Designing a nanobody against holo-[acyl-carrier-protein] synthase

The target is holo-[acyl-carrier-protein] synthase from Eubacteriales, the enzyme that attaches a phosphopantetheine arm to acyl carrier protein. The site consists of a helix and the strands that flank it.

Target sequence: MYPGVDVIEIERVEQAFKRQPKLVERLFTERECKALKGKAVQSYAARFAGKEAILKTLGSELPGLSWHDIEILTNPSGEPIVYLSSRAMAKVSVRGGSQVRVSLSHNRTQAMAFAILT

Starting nanobody: QLQLVESGGGLVQPGGSLRLSCAASGFTISSYLSAWVRQPHGKGLEYIATILEDSGETYYSDSVKGRFTISRDNAKNTLYLQMNSLKPEDTAMYYCARLDYSGRLRIQYKGQGTQVTVSS

Predicted structure:
């Protein structure tokens, strides 16, 4: 199994979205954008940290993934659920895994994610 | 009825080569994520090579990268594994597999396998 962790400053994310209004759609799928609509910037930052953490579980030598290859949604109980494209899943398989799980957290200034490929 | 039939296994010496074939029937192989998986005697399955539906992009485990090549002939509906520089640790039963994904990767169909034995 392979871990990945990422920490990101929430203000930096907020400033990036103001500077590039279409960046949200470039980072997040249509389903993710719908789920994040109306939420505080901390939720966006946590999801982005989640995508970064997930990428780290796939290894630095695995080219050709986009941000939309990785999707983080929630089940009805609020648990984060990772959905991967066929391309991302192929990378998981050859690293000896079958799925990636993620945990998201934030405080006032930082968002953090931990991911594990199992 | 869906079927995957592996062939081309055998006994080879270390450093040798083999080419495995997987004939698919009952479905179009290029429409699904496919893999070669292997199982050494008494051990679990290992995904060693994966080929994407449609695009045909390929990925390999570290254990075989640079030595094995997965390919697909859509006209023959057949998957291949070219195995070069074979080592004793490559000894295993080899399966081709059609994969499915619904939150977790799983083997939807596989064949009965073909044995590869690397020994002097």
């Amino acid at each position: 199994m392979y871990p990945g962790v990422d920490v990101i400053e929430i203000e930096r994310v907020e400033q990036a979205f103001k500077r590039q209004p279409k960046l949200v759609e470039r980072l997040f799928t249509e389903r993710e954008c719908k789920a994040l609509k109306g939420k505080a910037v901390q939720s966006y930052a946590a999801r982005f940290a989640g995508k970064e953490a997930i990428l780290k579980t796939l290894g630095s030598e695995l080219p050709g993934l986009s941000w939309h290859d990785i999707e983080i949604l929630t089940n009805p109980s609020g648990e984060p659920i990772v959905y991967l494209s066929s391309r991302a899943m192929a990378k998981v398989s050859v690293r000896g895994g079958s799925q990636v799980r993620v945990s998201l957290s934030h405080n006032r200034t930082q968002a953090m994610a931990f991911a594990i490929l199992t | 009825q869906l079927q995957l039939v592996e062939s081309g296994g055998g006994l080879v010496q270390p450093g040798g080569s083999l080419r495995l074939s997987c004939a698919a029937s009952g479905f179009t192989i290029s429409s699904y994520l496919s893999a070669w998986v292997r199982q050494p005697h008494g051990k679990g399955l290992e995904y060693i090579a994966t080929i994407l539906e449609d695009s045909g992009e390929t990925y390999y485990s570290d254990s075989v990268k640079g030595r094995f090549t997965i390919s697909r002939d859509n006209a023959k509906n057949t998957l291949y594994l070219q195995m070069n520089s074979l080592k004793p640790e490559d000894t295993a039963m080899y399966y081709c597999a059609r994969l499915d994904y619904s939150g977790r990767l799983r083997i939807q169909y596989k064949g009965q396998g073909t044995q590869v034995t690397v020994s002097s």

Numbering is sequential along each chain and follows no antibody scheme. Every structure and binding change here is a computational prediction, not an experimental observation. Each mutant is made from, and compared with, the best design so far, called the parent.

Mutant 1. Problem: What does swapping Glu53 to Asp, in the binder's CDR2 loop, do? Solution: It is predicted to be damaging, so the parent stays. Glu53 hydrogen-bonds to target Ser86, which Asp only grazes. The charge is unchanged, so shorter reach is the likely cause.

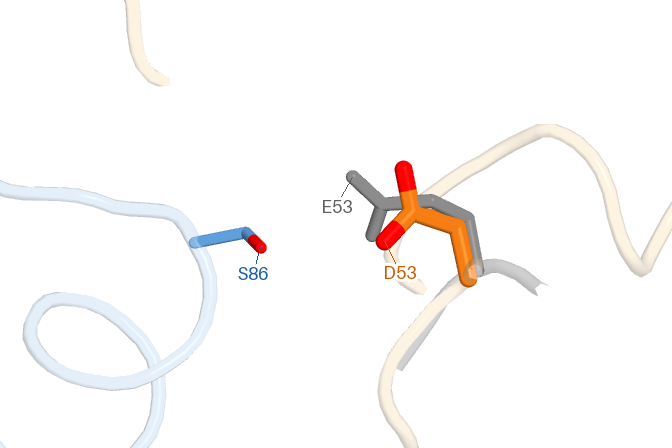
Glu53 to Asp beside target Ser86, with the old side chain gray, the new one orange and the target blue. Here and below, any dashes link polar atoms that lie close in one sampled model; the text goes by what most predictions agree on, which may be fewer bonds.

Mutant 2. Problem: How does the neighboring swap, Leu52 to Phe, fare? Solution: Severe damage is predicted, and Leu stays. Leu52 rests against target Ser86 and Arg87 at the start of the helix, whereas the mutant cannot be placed reliably. A rigid ring may be too bulky here.

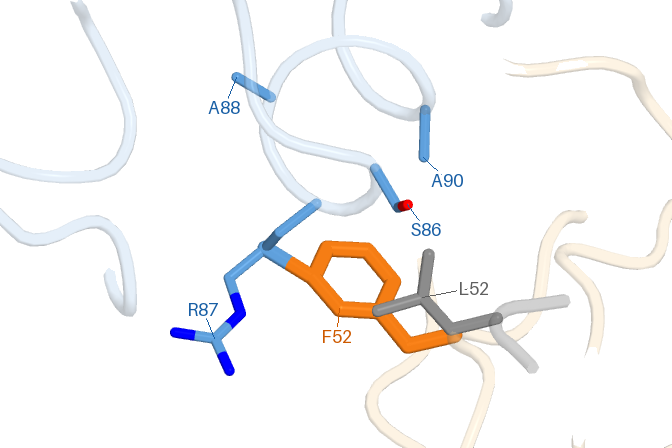
Leu52 to Phe, with target Ser86, Arg87, Ala88 and Ala90.

Mutant 3. Problem: What follows from Gly103 to Tyr in the binder's CDR3 loop? Solution: The swap is predicted to be advantageous, and this mutant becomes the parent. Gly103 merely brushes target Gln99, while Tyr lies against target Tyr83 on a strand. Binder Tyr101 also gains contact with target Ser85. Pairing the aromatic side chains probably buries surface that glycine cannot cover.

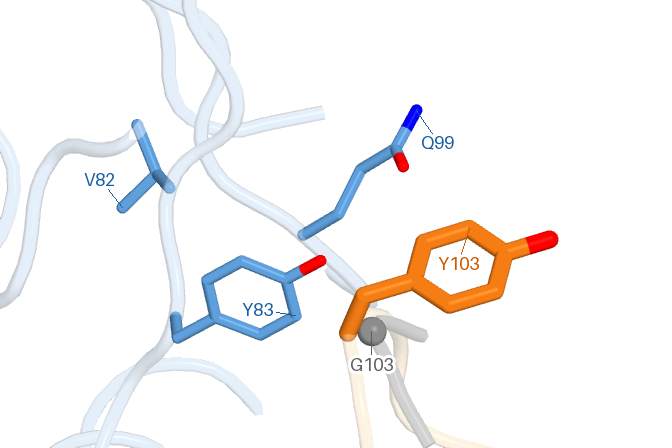
Gly103 to Tyr, with target Val82, Tyr83 and Gln99.

Mutant 4. Problem: What is the effect of Leu105 to Asp, further along CDR3? Solution: It is predicted to be highly damaging and is dropped. Leu105 contacts target Met89, Ser93 and Ser98, and its backbone hydrogen-bonds to that of Ser98. With Asp, no dependable binding arrangement emerges, plausibly because burying a charge beside methionine is costly.

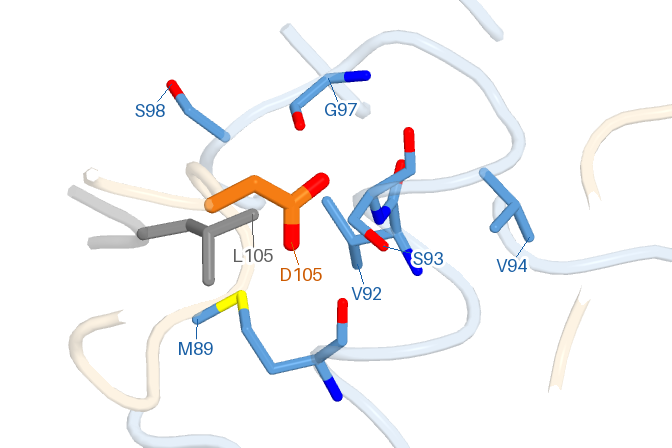
Leu105 to Asp, overlaid on the parent's pose, with target Met89, Ser93, Ser98 and nearby residues.

Mutant 5. Problem: How does Thr50 to Val, at the base of CDR2, compare? Solution: The prediction is advantageous, and Val is carried forward. Both residues touch target Ala90, but Val gives up a hydrogen bond to target Ser93. Binder Leu33 gains contact with target Ser86. A nonpolar group of similar size may suit this spot better than a hydroxyl that must shed water.

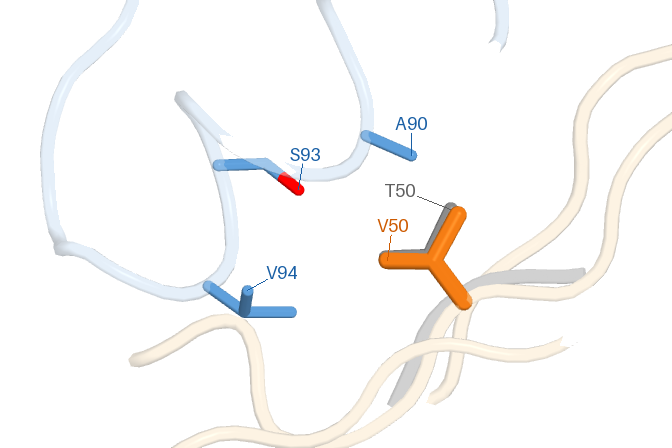
Thr50 to Val, with target Ala90, Ser93 and Val94.

Mutant 6. Problem: What does Glu53 to Asp do in the current parent? Solution: This time it is predicted to be severely damaging, and Glu remains. The hydrogen bond to target Ser86 disappears, and Asp keeps no lasting contact with the target. Side-chain length again appears to matter.

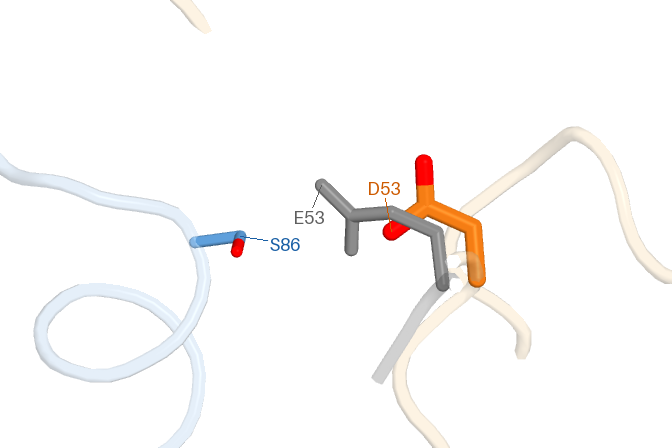
Glu53 to Asp, with target Ser86.

Mutant 7. Problem: What happens with Leu52 to Arg in CDR2? Solution: The swap is predicted to be very damaging and is set aside. Leucine's fit against target Ser86 and Arg87 gives way to an uncertain placement of the binder. Repulsion from Arg87 may contribute, but neutral Phe also fares badly, suggesting a need for leucine's size and shape.

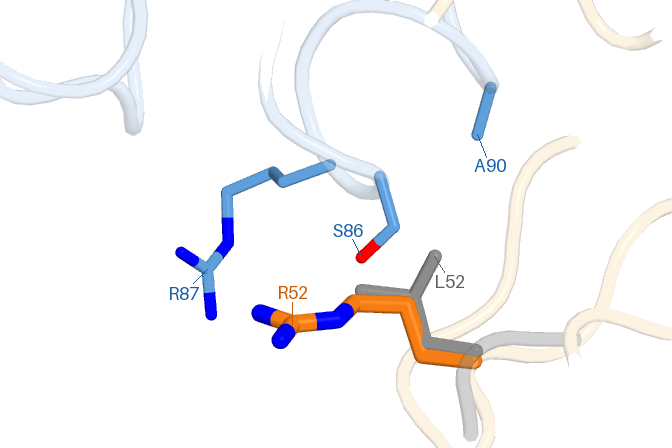
Leu52 to Arg, overlaid on the parent's pose, with target Ser86, Arg87 and Ala90.

Mutant 8. Problem: How does the binder respond to Val50 to Met? Solution: A damaging effect is predicted, so Val stays. Met keeps the contact with target Ala90 and also reaches Ser93, so the contacts alone do not explain the loss. The longer chain may crowd the helix.

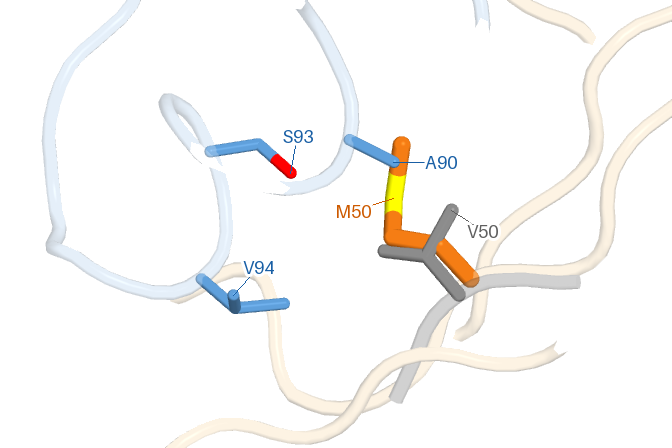
Val50 to Met, with target Ala90, Ser93 and Val94.

Mutant 9. Problem: What comes of combining Asp100 to Glu and Tyr101 to Leu in CDR3? Solution: Together they are predicted to be advantageous, and both enter the parent. Neither acid at position 100 holds a steady target contact. Tyr101 touches target Ser85, Ser86 and Met89, while Leu keeps Ser86 and Met89. Binder Leu105 also loses target Ser93. These changes do not account for the gain, and neither swap can be credited alone.

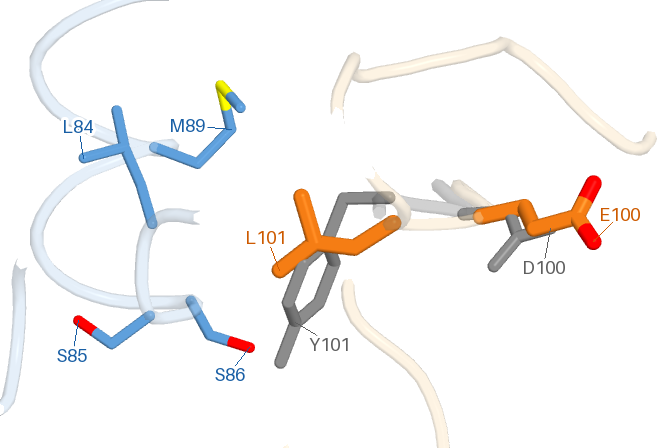
Asp100 to Glu and Tyr101 to Leu, with target Leu84, Ser85, Ser86 and Met89.

Mutant 10. Problem: What about Tyr59 to Glu, on the binder strand after the CDR2 loop? Solution: It is predicted to be strongly damaging, and Tyr is kept. Tyr59 covers target Ala90 and Val94. Glu retains those contacts and adds a salt bridge to target Lys91, while binder Leu33 loses target Ser86. The ion pair seems a poor exchange for a ring over nonpolar surface.

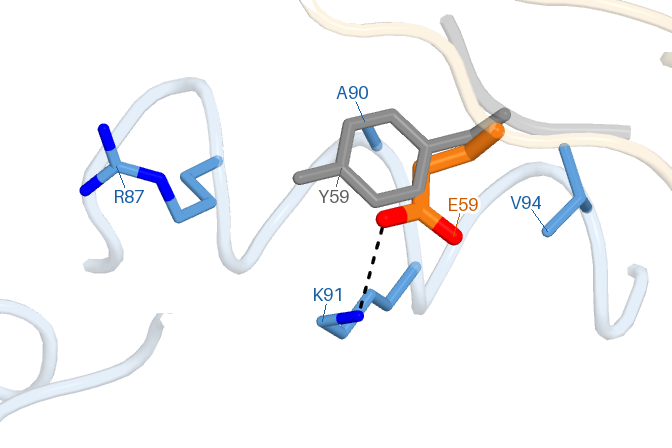
Tyr59 to Glu, with target Arg87, Ala90, Lys91 and Val94.

Mutant 11. Problem: How does Leu101 to Val in CDR3 fare? Solution: It is predicted to be tolerated, with no clear change, so the parent stands. Val keeps target Met89 but loses Ser86. Elsewhere, binder Leu105 regains target Ser93, and binder Tyr103 loses a contact that the parent makes with target Ile81. Nonpolar contact with Met89 may be what counts at position 101.

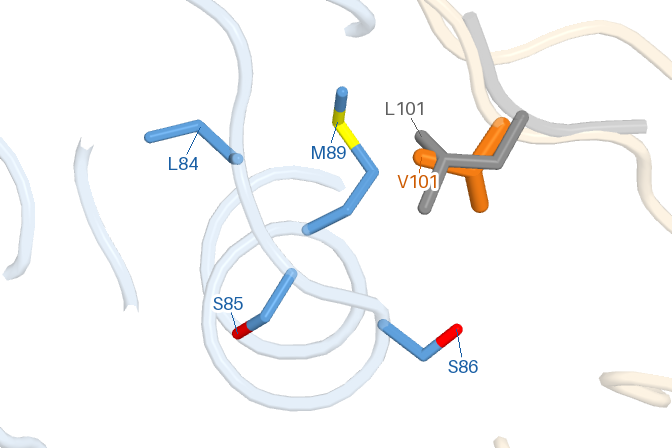
Leu101 to Val, with target Leu84, Ser85, Ser86 and Met89.

Mutant 12. Problem: What does reverting binder Tyr103 to Gly do? Solution: Heavy damage is predicted, and Tyr remains. The ring lies against target Ile81 and Tyr83, whereas Gly only skims Val82 and Met89. Binder Leu101 and Leu105 also lose their packing against target Ser86 and Ser98, respectively, suggesting that the ring helps seat the whole loop.

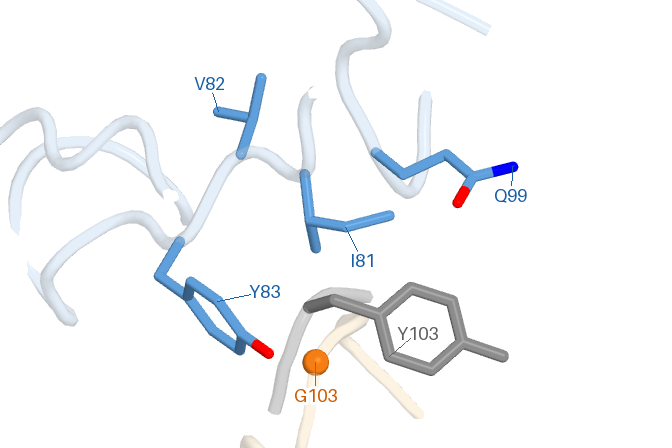
Tyr103 to Gly, with target Ile81, Val82, Tyr83 and Gln99.

Mutant 13. Problem: What results from pairing Tyr59 to Phe with Leu101 to Asp in the binder? Solution: The pair is predicted to be severely damaging, and neither is kept. Phe retains target Ala90 and Val94 and adds Arg87 and Lys91. Asp trades packing against target Ser86 and Met89 for a hydrogen bond to Ser86. Binder Arg104 switches from packing to hydrogen bonding with target Gln99, binder Leu105 regains target Ser93, and binder Leu33 loses target Ser86. Losing contact with Met89 is a plausible cause, but the swaps are not tested separately.

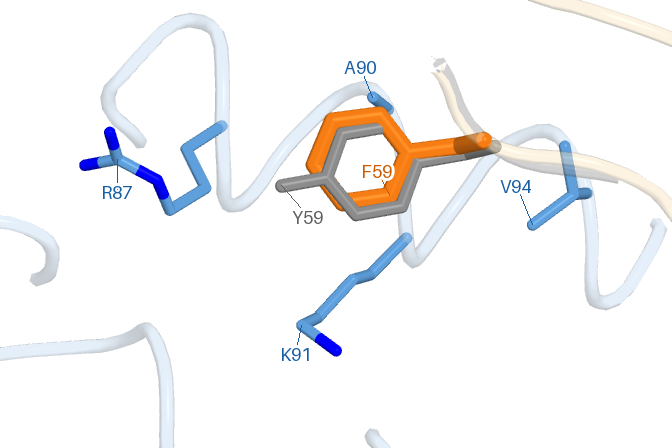
Tyr59 to Phe, with target Arg87, Ala90, Lys91 and Val94.

Mutant 14. Problem: How does binder Val50 to His turn out? Solution: The prediction is highly damaging, so Val stays. Val sits against target Ala90, while the mutant has no trustworthy bound position. Alongside the Thr and Met results, this suggests a tight space that prefers a small nonpolar group.

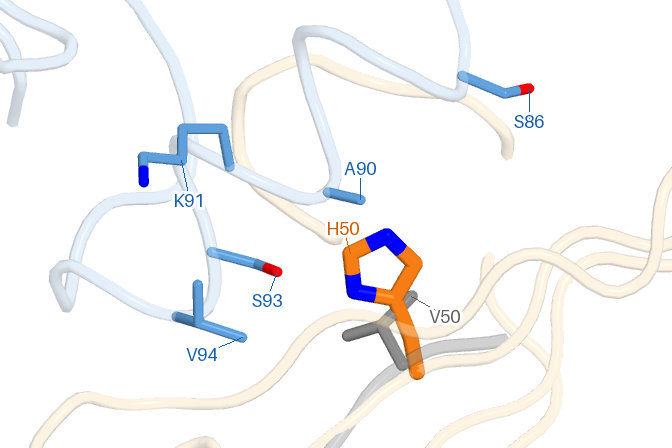
Val50 to His, overlaid on the parent's pose, with target Ala90, Ser93, Val94 and nearby residues.

Mutant 15. Problem: What is the effect of Tyr103 to Ile in CDR3? Solution: It is predicted to be very damaging and is discarded. Ile touches target Ile81 and Tyr83 just as Tyr does, so the contact partners offer no explanation. A flat aromatic face may match this strand better than a branched chain.

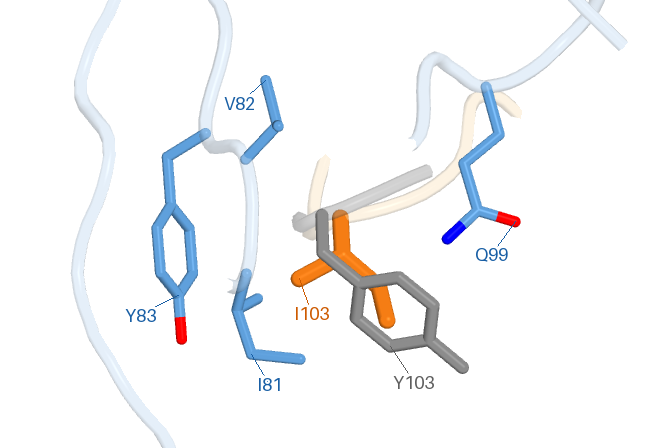
Tyr103 to Ile, with target Ile81, Val82, Tyr83 and Gln99.

Mutant 16. Problem: What does Arg104 to Phe in CDR3 do? Solution: The swap is predicted to be damaging, and Arg is retained. Both side chains lean on target Gln99, but binder Leu101 loses target Ser86 in the mutant. A flexible, polar side chain may be better suited to lying beside glutamine.

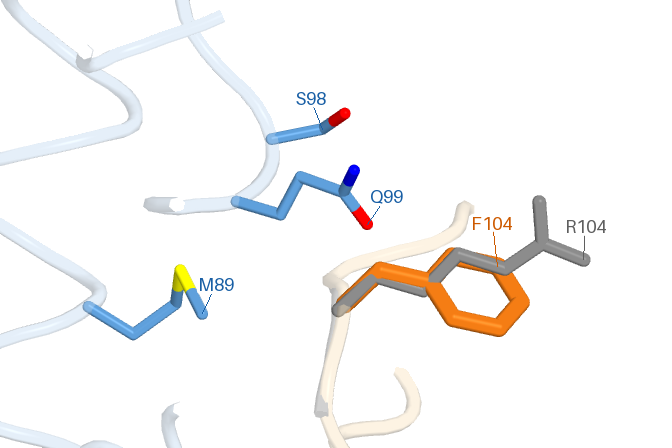
Arg104 to Phe, with target Met89, Ser98 and Gln99.

The best design is mutant 9, which carries Thr50 to Val, Asp100 to Glu, Tyr101 to Leu and Gly103 to Tyr. It is predicted to bind far better than the starting nanobody, and its interface is modelled with confidence.

Final sequence: QLQLVESGGGLVQPGGSLRLSCAASGFTISSYLSAWVRQPHGKGLEYIAVILEDSGETYYSDSVKGRFTISRDNAKNTLYLQMNSLKPEDTAMYYCARLELSYRLRIQYKGQGTQVTVSS

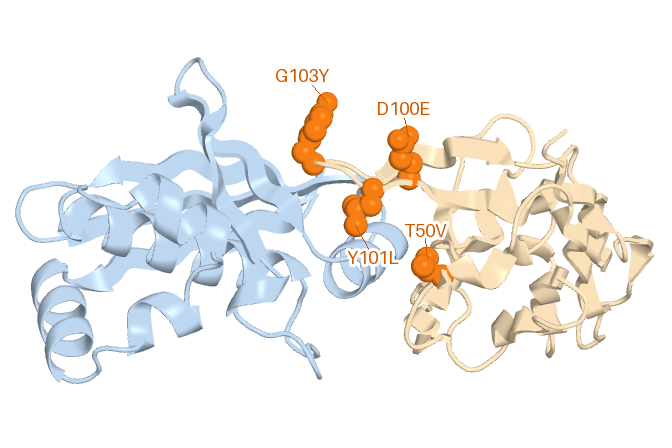
The whole final complex, with the target pale blue, the binder pale orange and side chains that differ from the start as orange spheres.

Along the target helix, the predictions favor closely fitted, mostly nonpolar side chains: compact Val50 against target Ala90, Leu52 against target Ser86 and Arg87, and the ring of Tyr59 over target Ala90 and Val94. Binder Glu53 supplies the reach for a hydrogen bond to target Ser86. Binder Glu57 forms a salt bridge with target Arg87, although no swap tests its value.

In CDR3, they favor aromatic Tyr103 on target Ile81 and Tyr83, Arg104 beside target Gln99, and nonpolar cover for target Met89 from Leu105 and either Leu or Val at position 101. Leu105 also pairs its backbone with target Ser98. The changes they argue against are extra bulk at binder positions 50 and 52, a shorter acid at 53, loss of the ring at 103, Phe at 104, and acids at 59, 105 and possibly 101.